Biochemist: A tryptophan sits among the leucines of a helix on our target, an ArsR-family transcriptional regulator from Hyphomicrobiales.

The target sequence is: MSPLESSRQAPADAALLFAALGDTTRLEIVSRLADGRPRSIAQLTEGLALTRQGVAKHLTVLERAGVVASRRVGREHRFAVRPEAIVTARRYLDRVSEQWDDALWRLKSFVEV

The starting minibinder, 63 residues long, is: MSEAERDLEALEEIKDRLKELVRRLNESGNNAPILVEIVRESMRFRSKFARVAVRKIRERAAA

Modelled complex:
Amino acid sequence: MSPLESSRQAPADAALLFAALGDTTRLEIVSRLADGRPRSIAQLTEGLALTRQGVAKHLTVLERAGVVASRRVGREHRFAVRPEAIVTARRYLDRVSEQWDDALWRLKSFVEV
Amino acid sequence: MSEAERDLEALEEIKDRLKELVRRLNESGNNAPILVEIVRESMRFRSKFARVAVRKIRERAAA
Repeated sequence: MSPLESSRQAPADAALLFAALGDTTRLEIVSRLADGRPRSIAQLTEGLALTRQGVAKHLTVLERAGVVASRRVGREHRFAVRPEAIVTARRYLDRVSEQWDDALWRLKSFVEV
Repeated sequence: MSEAERDLEALEEIKDRLKELVRRLNESGNNAPILVEIVRESMRFRSKFARVAVRKIRERAAA
């Protein structure tokens, strides 16, 4: 398996993915893409208190983290959530679901002392 | 009820919602709206968790 093929097929890193999603504006942008329909920067900017340049910068962060991908449709780029990002997130969340119970139990013990 | 007790109850509620959302995400597969909600709730959990911990640390330092 070549490094280039590995690179192109690599799933989103869970740490990078959740870091990118941990911003209220980026999360709103992803929410607008959540129905699976590809959308342009202009479409994603409607109703946000941001310029198109501001939205483009957020999309770059999301794209670098593997959350979204772009495709040219005519003269514009359209963005959609990458299915691999959902798979990566799901696998991570399966692994850490019980850690929330443990963390809260430890916090309760810490507070009670 | 003290502020700490209220915050611990809120954390328990957020945890329960997170576990339910993860269960639903696993059932539906590639469901981006559920992932968005999980991230939103996890941000709330983290914020409140830190608040509770910091408050207790400050209480111990003041004693």

How do they meet?

Structural biologist: The binder's first helix lies along target Trp100 and Leu104, while its second reaches from target Phe18 and Leu27 to Phe110. Every structure and binding effect here comes from computation, with nothing measured. Each trial mutates the incumbent, the best binder so far.

Biochemist: Would D16N+L18I be a stronger or a weaker candidate?

Structural biologist: Weaker, the predictions say. Position 16 makes no steady contact either way. Ile18 still meets target Trp100, but binder Val22 loses that ring, perhaps because isoleucine's branching disturbs the local fit.

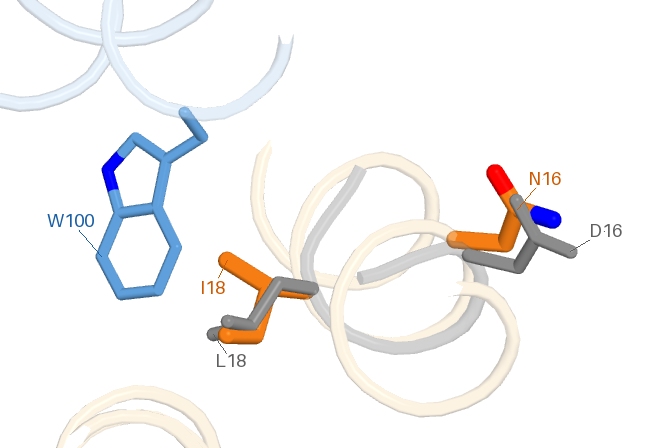
L18I and D16N with target Trp100; old side chains are gray, new ones orange and target residues blue. These views use one predicted model apiece and draw its polar contacts as dashes; the text goes by what most predictions agree on, which may be fewer bonds.

Biochemist: Might L11E+L25N be expected to bind more poorly?

Structural biologist: Yes, far more poorly, and no reliable pose emerges. In the incumbent, Leu11 rests on target Leu104 and Leu25 on target Arg90. Polar replacements plausibly spoil that hydrophobic packing.

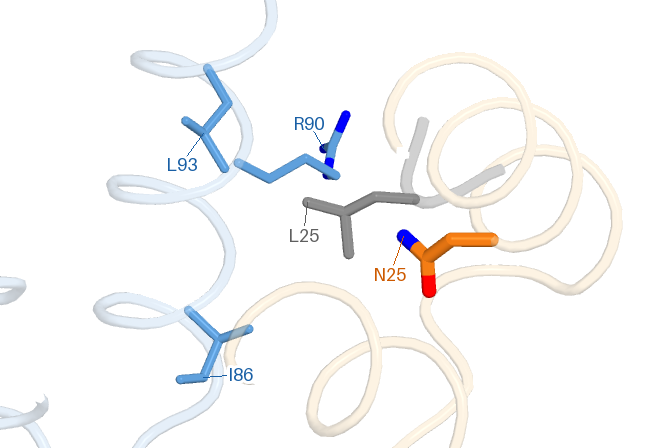
L25N near target Ile86, Arg90 and Leu93.

Biochemist: Does P33F+V36H improve affinity?

Structural biologist: No, predicted affinity is much poorer. In the second helix, Phe33 keeps target Ala34 and adds Asp35, while His36 keeps valine's partners, target Leu27 and Ser31. The contacts don't explain the drop, though the larger rings may fit badly.

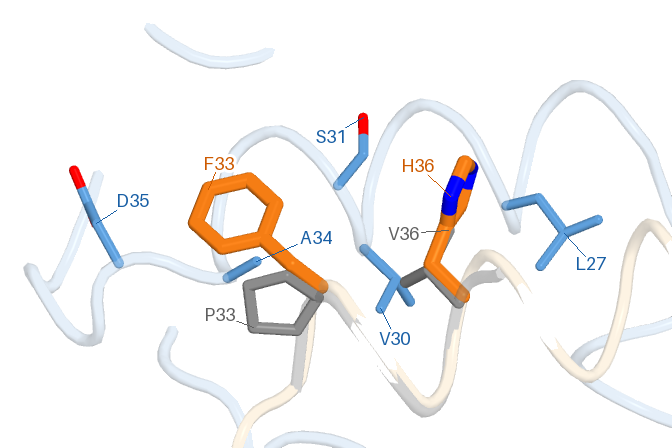
V36H and P33F with target Leu27, Ser31, Ala34 and Asp35.

Biochemist: Would V22R+N31S hurt the binder's grip?

Structural biologist: Yes, it should weaken binding. Arg22 keeps target Leu93, reaches Ser97 and forms a salt bridge with Asp94, but leaves Trp100. That may be a poor trade for hydrophobic cover. Loop position 31 only grazes target Ile86 either way.

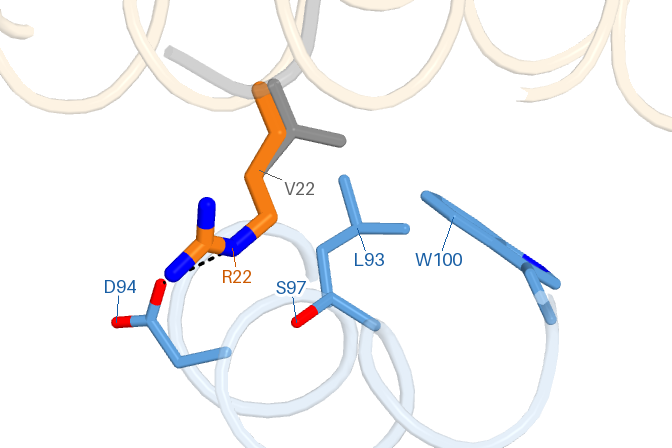
V22R with target Leu93, Asp94, Ser97 and Trp100.

Biochemist: Is L18K+A53V a stronger or a weaker candidate?

Structural biologist: Neither; it is modelled as equivalent. Lys18 still lies against target Trp100, presumably using its hydrocarbon stem much as leucine would. Val53 settles on target Phe110, which alanine only brushed, but binder Ile57 loses it.

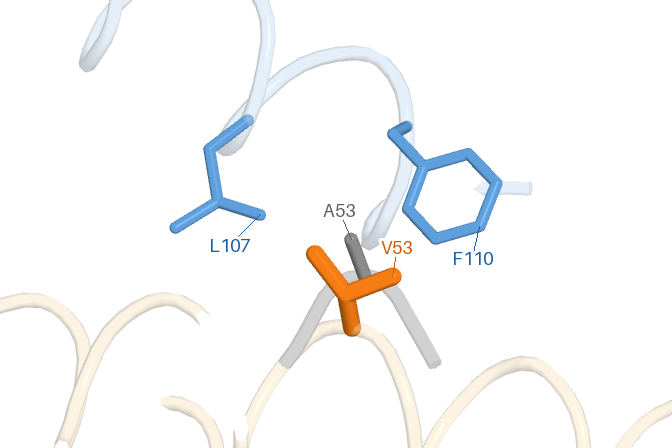
A53V with target Leu107 and Phe110.

Biochemist: Might V36T+K56L bind more poorly?

Structural biologist: Yes, much poorer binding is expected. Thr36 exchanges target Leu27 for Val30, and binder Leu35 loses target Phe18. Leu56 adds target Leu107 but cannot make lysine's hydrogen bonds to the backbone of target Val111 and Val113. Either mutation could be responsible.

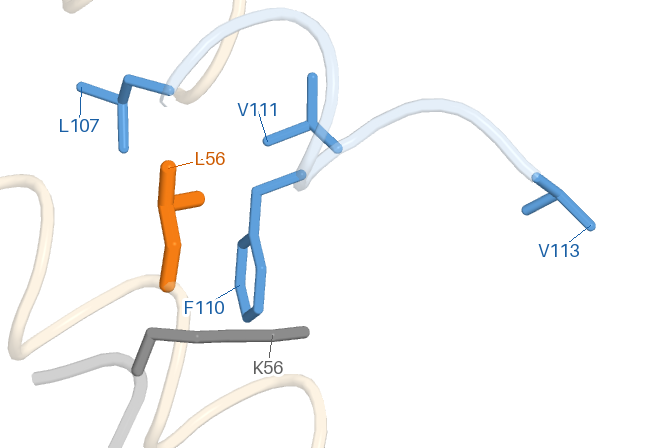
K56L with target Leu107, Phe110, Val111 and Val113.

Biochemist: Does L8P+K19E give better affinity than the incumbent?

Structural biologist: No, computed affinity is far poorer, with no dependable pose. Leu8 normally packs against target Leu107 and Lys108, and proline may break its helix. Glutamate would likely repel target Asp101, the salt-bridge partner of Lys19.

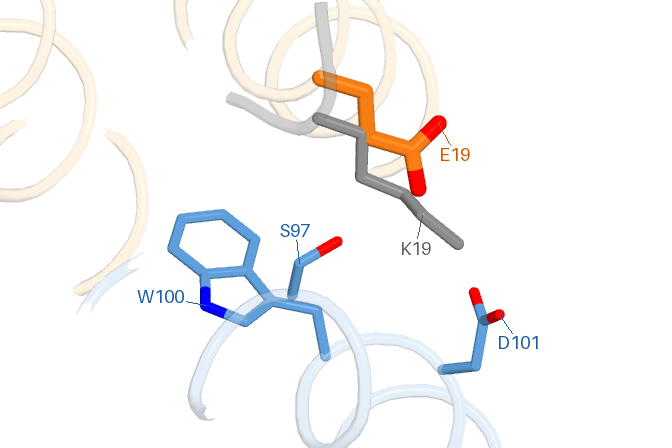
K19E near target Ser97, Trp100 and Asp101.

Biochemist: Would K15L+K56E loosen the grip?

Structural biologist: Yes, weaker binding is predicted. Leu15 retains target Trp100, Asp101 and Leu104 as neighbours but forfeits the salt bridge to Asp101. Glu56 stays on target Phe110 and Val111 without the backbone hydrogen bonds. Packing alone may not replace those polar links.

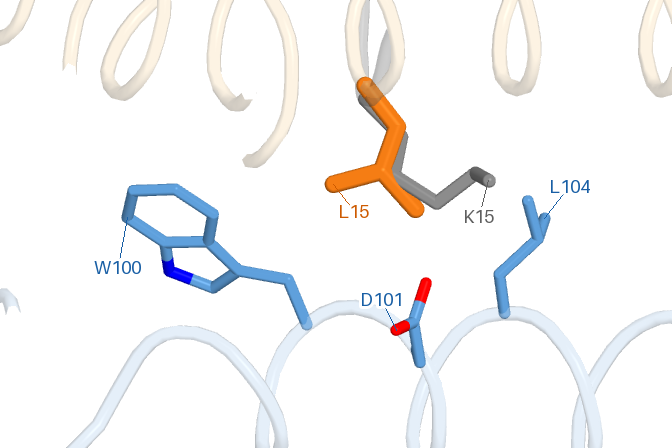
K15L with target Trp100, Asp101 and Leu104.

Biochemist: Is E41N+A53V stronger or weaker?

Structural biologist: It looks equivalent in the predictions. Position 41 has no lasting target contact before or after. Val53 again gains target Phe110 as binder Ile57 loses it, apparently an even exchange.

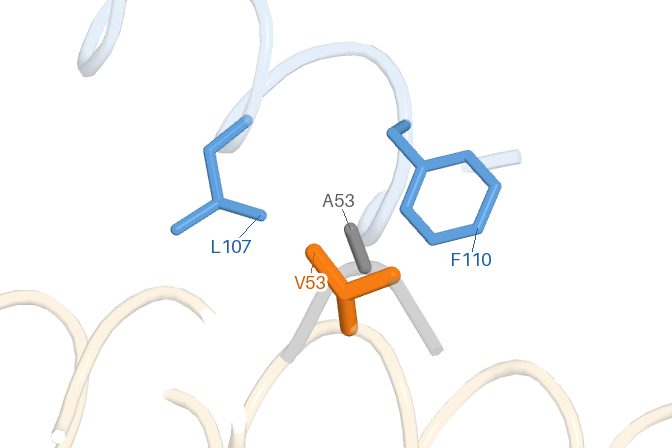
A53V beside target Leu107 and Phe110.

Biochemist: Should we expect V36I+I38R to bind more poorly?

Structural biologist: Yes, poorer binding is expected. Ile36 shifts from target Leu27 to Val30. Arg38 keeps target Leu93 and adds hydrogen bonds and a salt bridge to Asp94, but approaches the like-charged Arg90. Binder Lys15 and Val22 also lose target Trp100, and Lys19 its salt bridge, which may outweigh the gains.

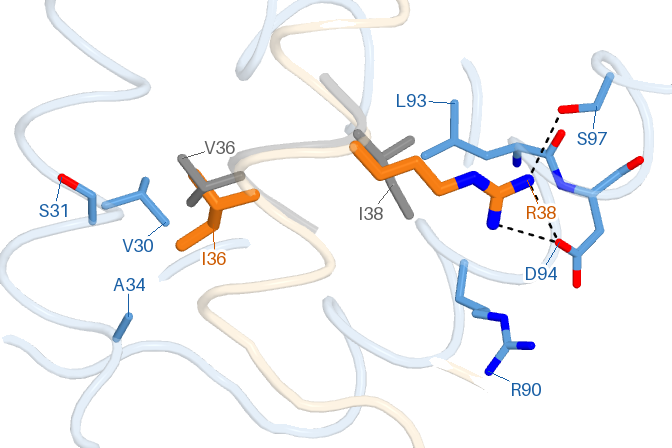
V36I and I38R with target Val30, Arg90, Leu93 and Asp94.

Biochemist: Does S42Q+K56T give better affinity?

Structural biologist: Yes, better predicted affinity, and it becomes the incumbent. Ser42 had no steady contact, whereas the longer glutamine just reaches target Phe18, Leu93 and Trp100. Thr56 stays on target Phe110 and Val111 without lysine's backbone hydrogen bonds, so those appear dispensable. These modest changes don't reveal which mutation helps.

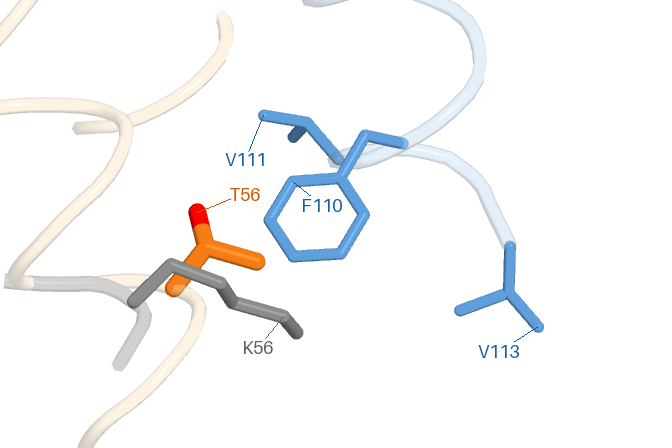
K56T with target Phe110, Val111 and Val113.

Biochemist: Would L8A+N30P hurt that grip?

Structural biologist: Yes, it should weaken it. Leu8 covers target Leu107, Lys108 and Val111, while alanine merely skims Leu104 and Lys108. Pro30, in the loop, keeps target Ile86 and adds Pro83, perhaps too little to compensate.

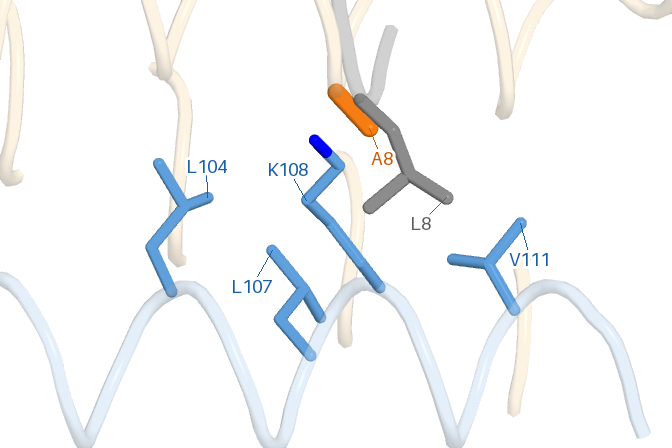
L8A with target Leu104, Leu107, Lys108 and Val111.

Biochemist: Would L25D+N30Y be a stronger or a weaker candidate?

Structural biologist: Far weaker, as modelled. Asp25 replaces packing on target Arg90 with a salt bridge, and Tyr30 has only a glancing hold on target Ile86. Binder Val22 loses target Leu93, and Asn26 its hydrogen bond to target Asp94. As with asparagine, a short polar residue may serve position 25 badly.

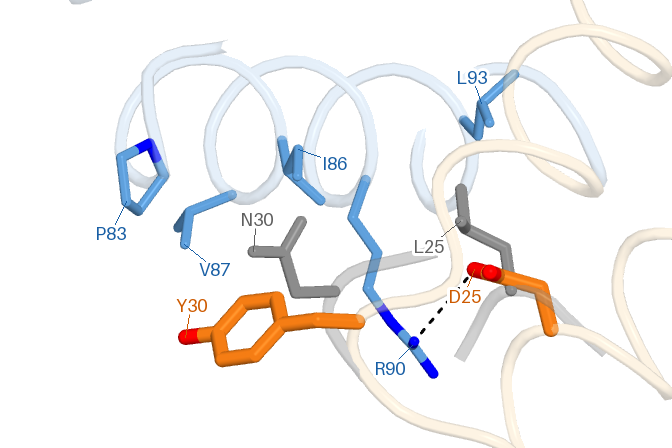
N30Y and L25D with target Ile86, Val87, Arg90 and Leu93.

Biochemist: Might K19H+A53V bind more poorly?

Structural biologist: No; it should bind better, and both mutations carry forward. His19 swaps the salt bridge with target Asp101 for a hydrogen bond and packs against Ser97 and Trp100. Binder Gln42 now rests on Trp100 too, though Arg60 stops packing on target Phe110. Val53 scarcely touches the target and appeared in neutral pairs earlier, which points toward histidine without isolating it.

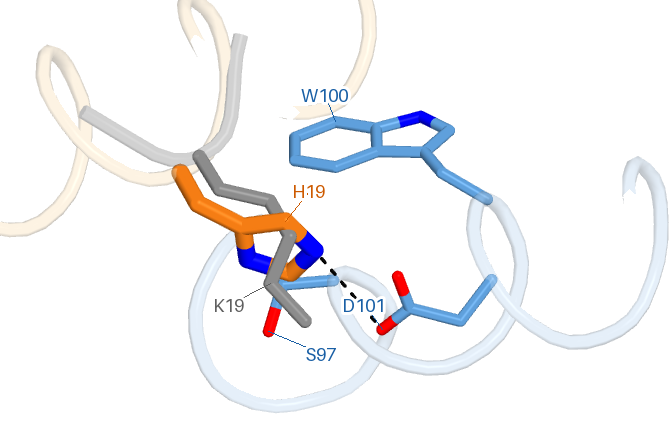
K19H with target Ser97, Trp100 and Asp101.

Biochemist: Does A4T+K48I improve on the incumbent's affinity?

Structural biologist: Yes, computed affinity improves, making this the new incumbent. Near the start of the first helix, the larger Thr4 packs against target Val111, which alanine hardly reached. Position 48 has no steady target contact, so any contribution is probably indirect.

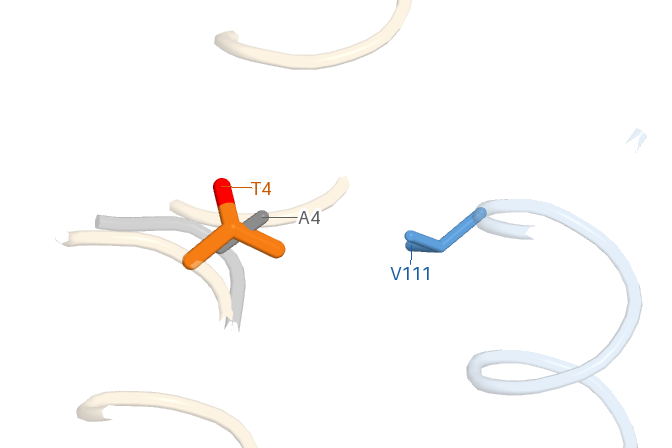
A4T with target Val111.

Biochemist: Would E13R+N26H hurt the grip?

Structural biologist: No, predicted binding holds steady, and the incumbent stays. Position 13 remains out of steady contact. His26 reproduces asparagine's packing on target Arg90 and hydrogen bond to Asp94, so either polar side chain seems adequate.

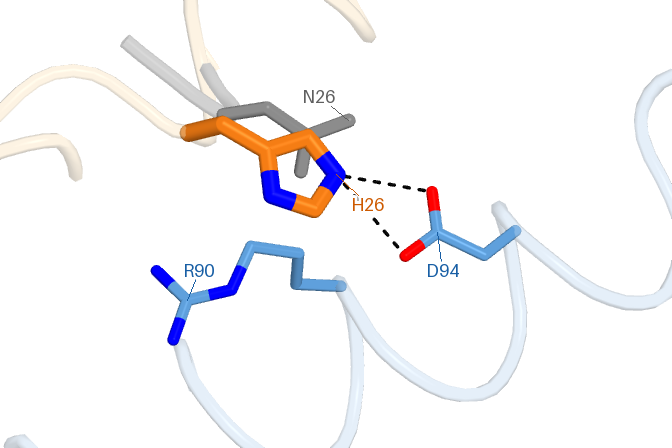
N26H with target Arg90 and Asp94.

Biochemist: Is A32W+V52L stronger or weaker?

Structural biologist: Weaker, by prediction. Trp32 spreads beyond alanine's partner, target Ala34, onto Val30, Val67, Val81, Ala85 and Ile86. Leu52 keeps target Leu107 and adds Val111. The extra contacts don't explain the decline, although crowding is possible.

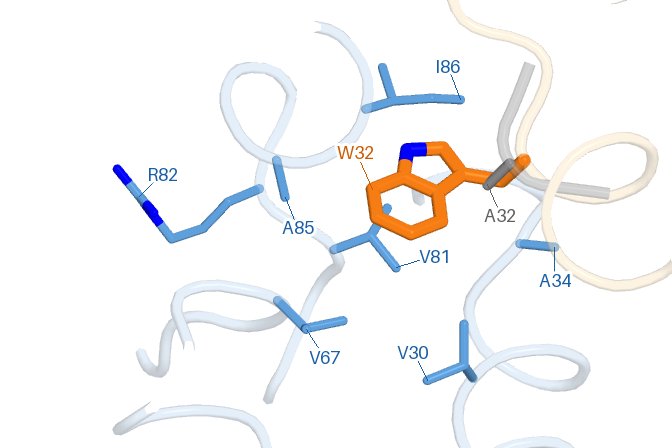
A32W with target Val30, Ala34, Val67, Val81 and Ile86.

Biochemist: Which design is best overall?

Structural biologist: The one carrying A4T+K19H+S42Q+K48I+A53V+K56T. It is predicted to bind far better than the start, with a confidently modelled interface.

Its sequence is: MSETERDLEALEEIKDRLHELVRRLNESGNNAPILVEIVREQMRFRSIFARVVVRTIRERAAA

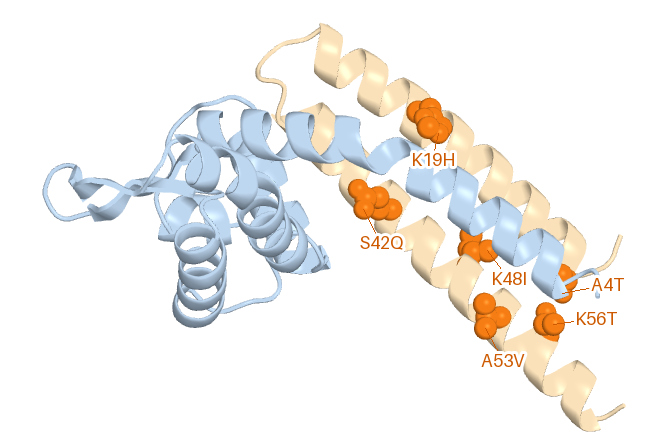
The final complex, with the target pale blue, the binder pale orange and side chains differing from the start as orange spheres.

Biochemist: So what does this target want from a binder?

Structural biologist: The predictions favor an extended hydrophobic surface with polar partners along it. Binder Leu8 and Leu11 cover target Leu107 and Leu104, while Leu18, Val22 and Gln42 gather around target Trp100. Binder Leu35, Val36 and Val39 cover the patch around target Phe18 and Leu27, and Leu25 lies against target Arg90. Near the target's C-terminus, binder Phe49 and Val52 meet Leu107, and compact threonines at 4 and 56 meet Val111 and Phe110.

They also favor complementary charges or hydrogen-bond donors: binder Lys15 and His19 for target Asp101, asparagine or histidine at 26 for target Asp94, and binder Glu12 for target Lys108.

Mutations came in pairs, so individual blame is uncertain. Still, the predictions argue against proline or alanine at binder position 8, polar residues at 11 and 25, an acid at 19, arginine at 22 or 38, bulky rings at 32 and 33, and replacing Val36. New salt bridges appear to be a poor bargain here when they cost existing packing on target Trp100 or Leu93.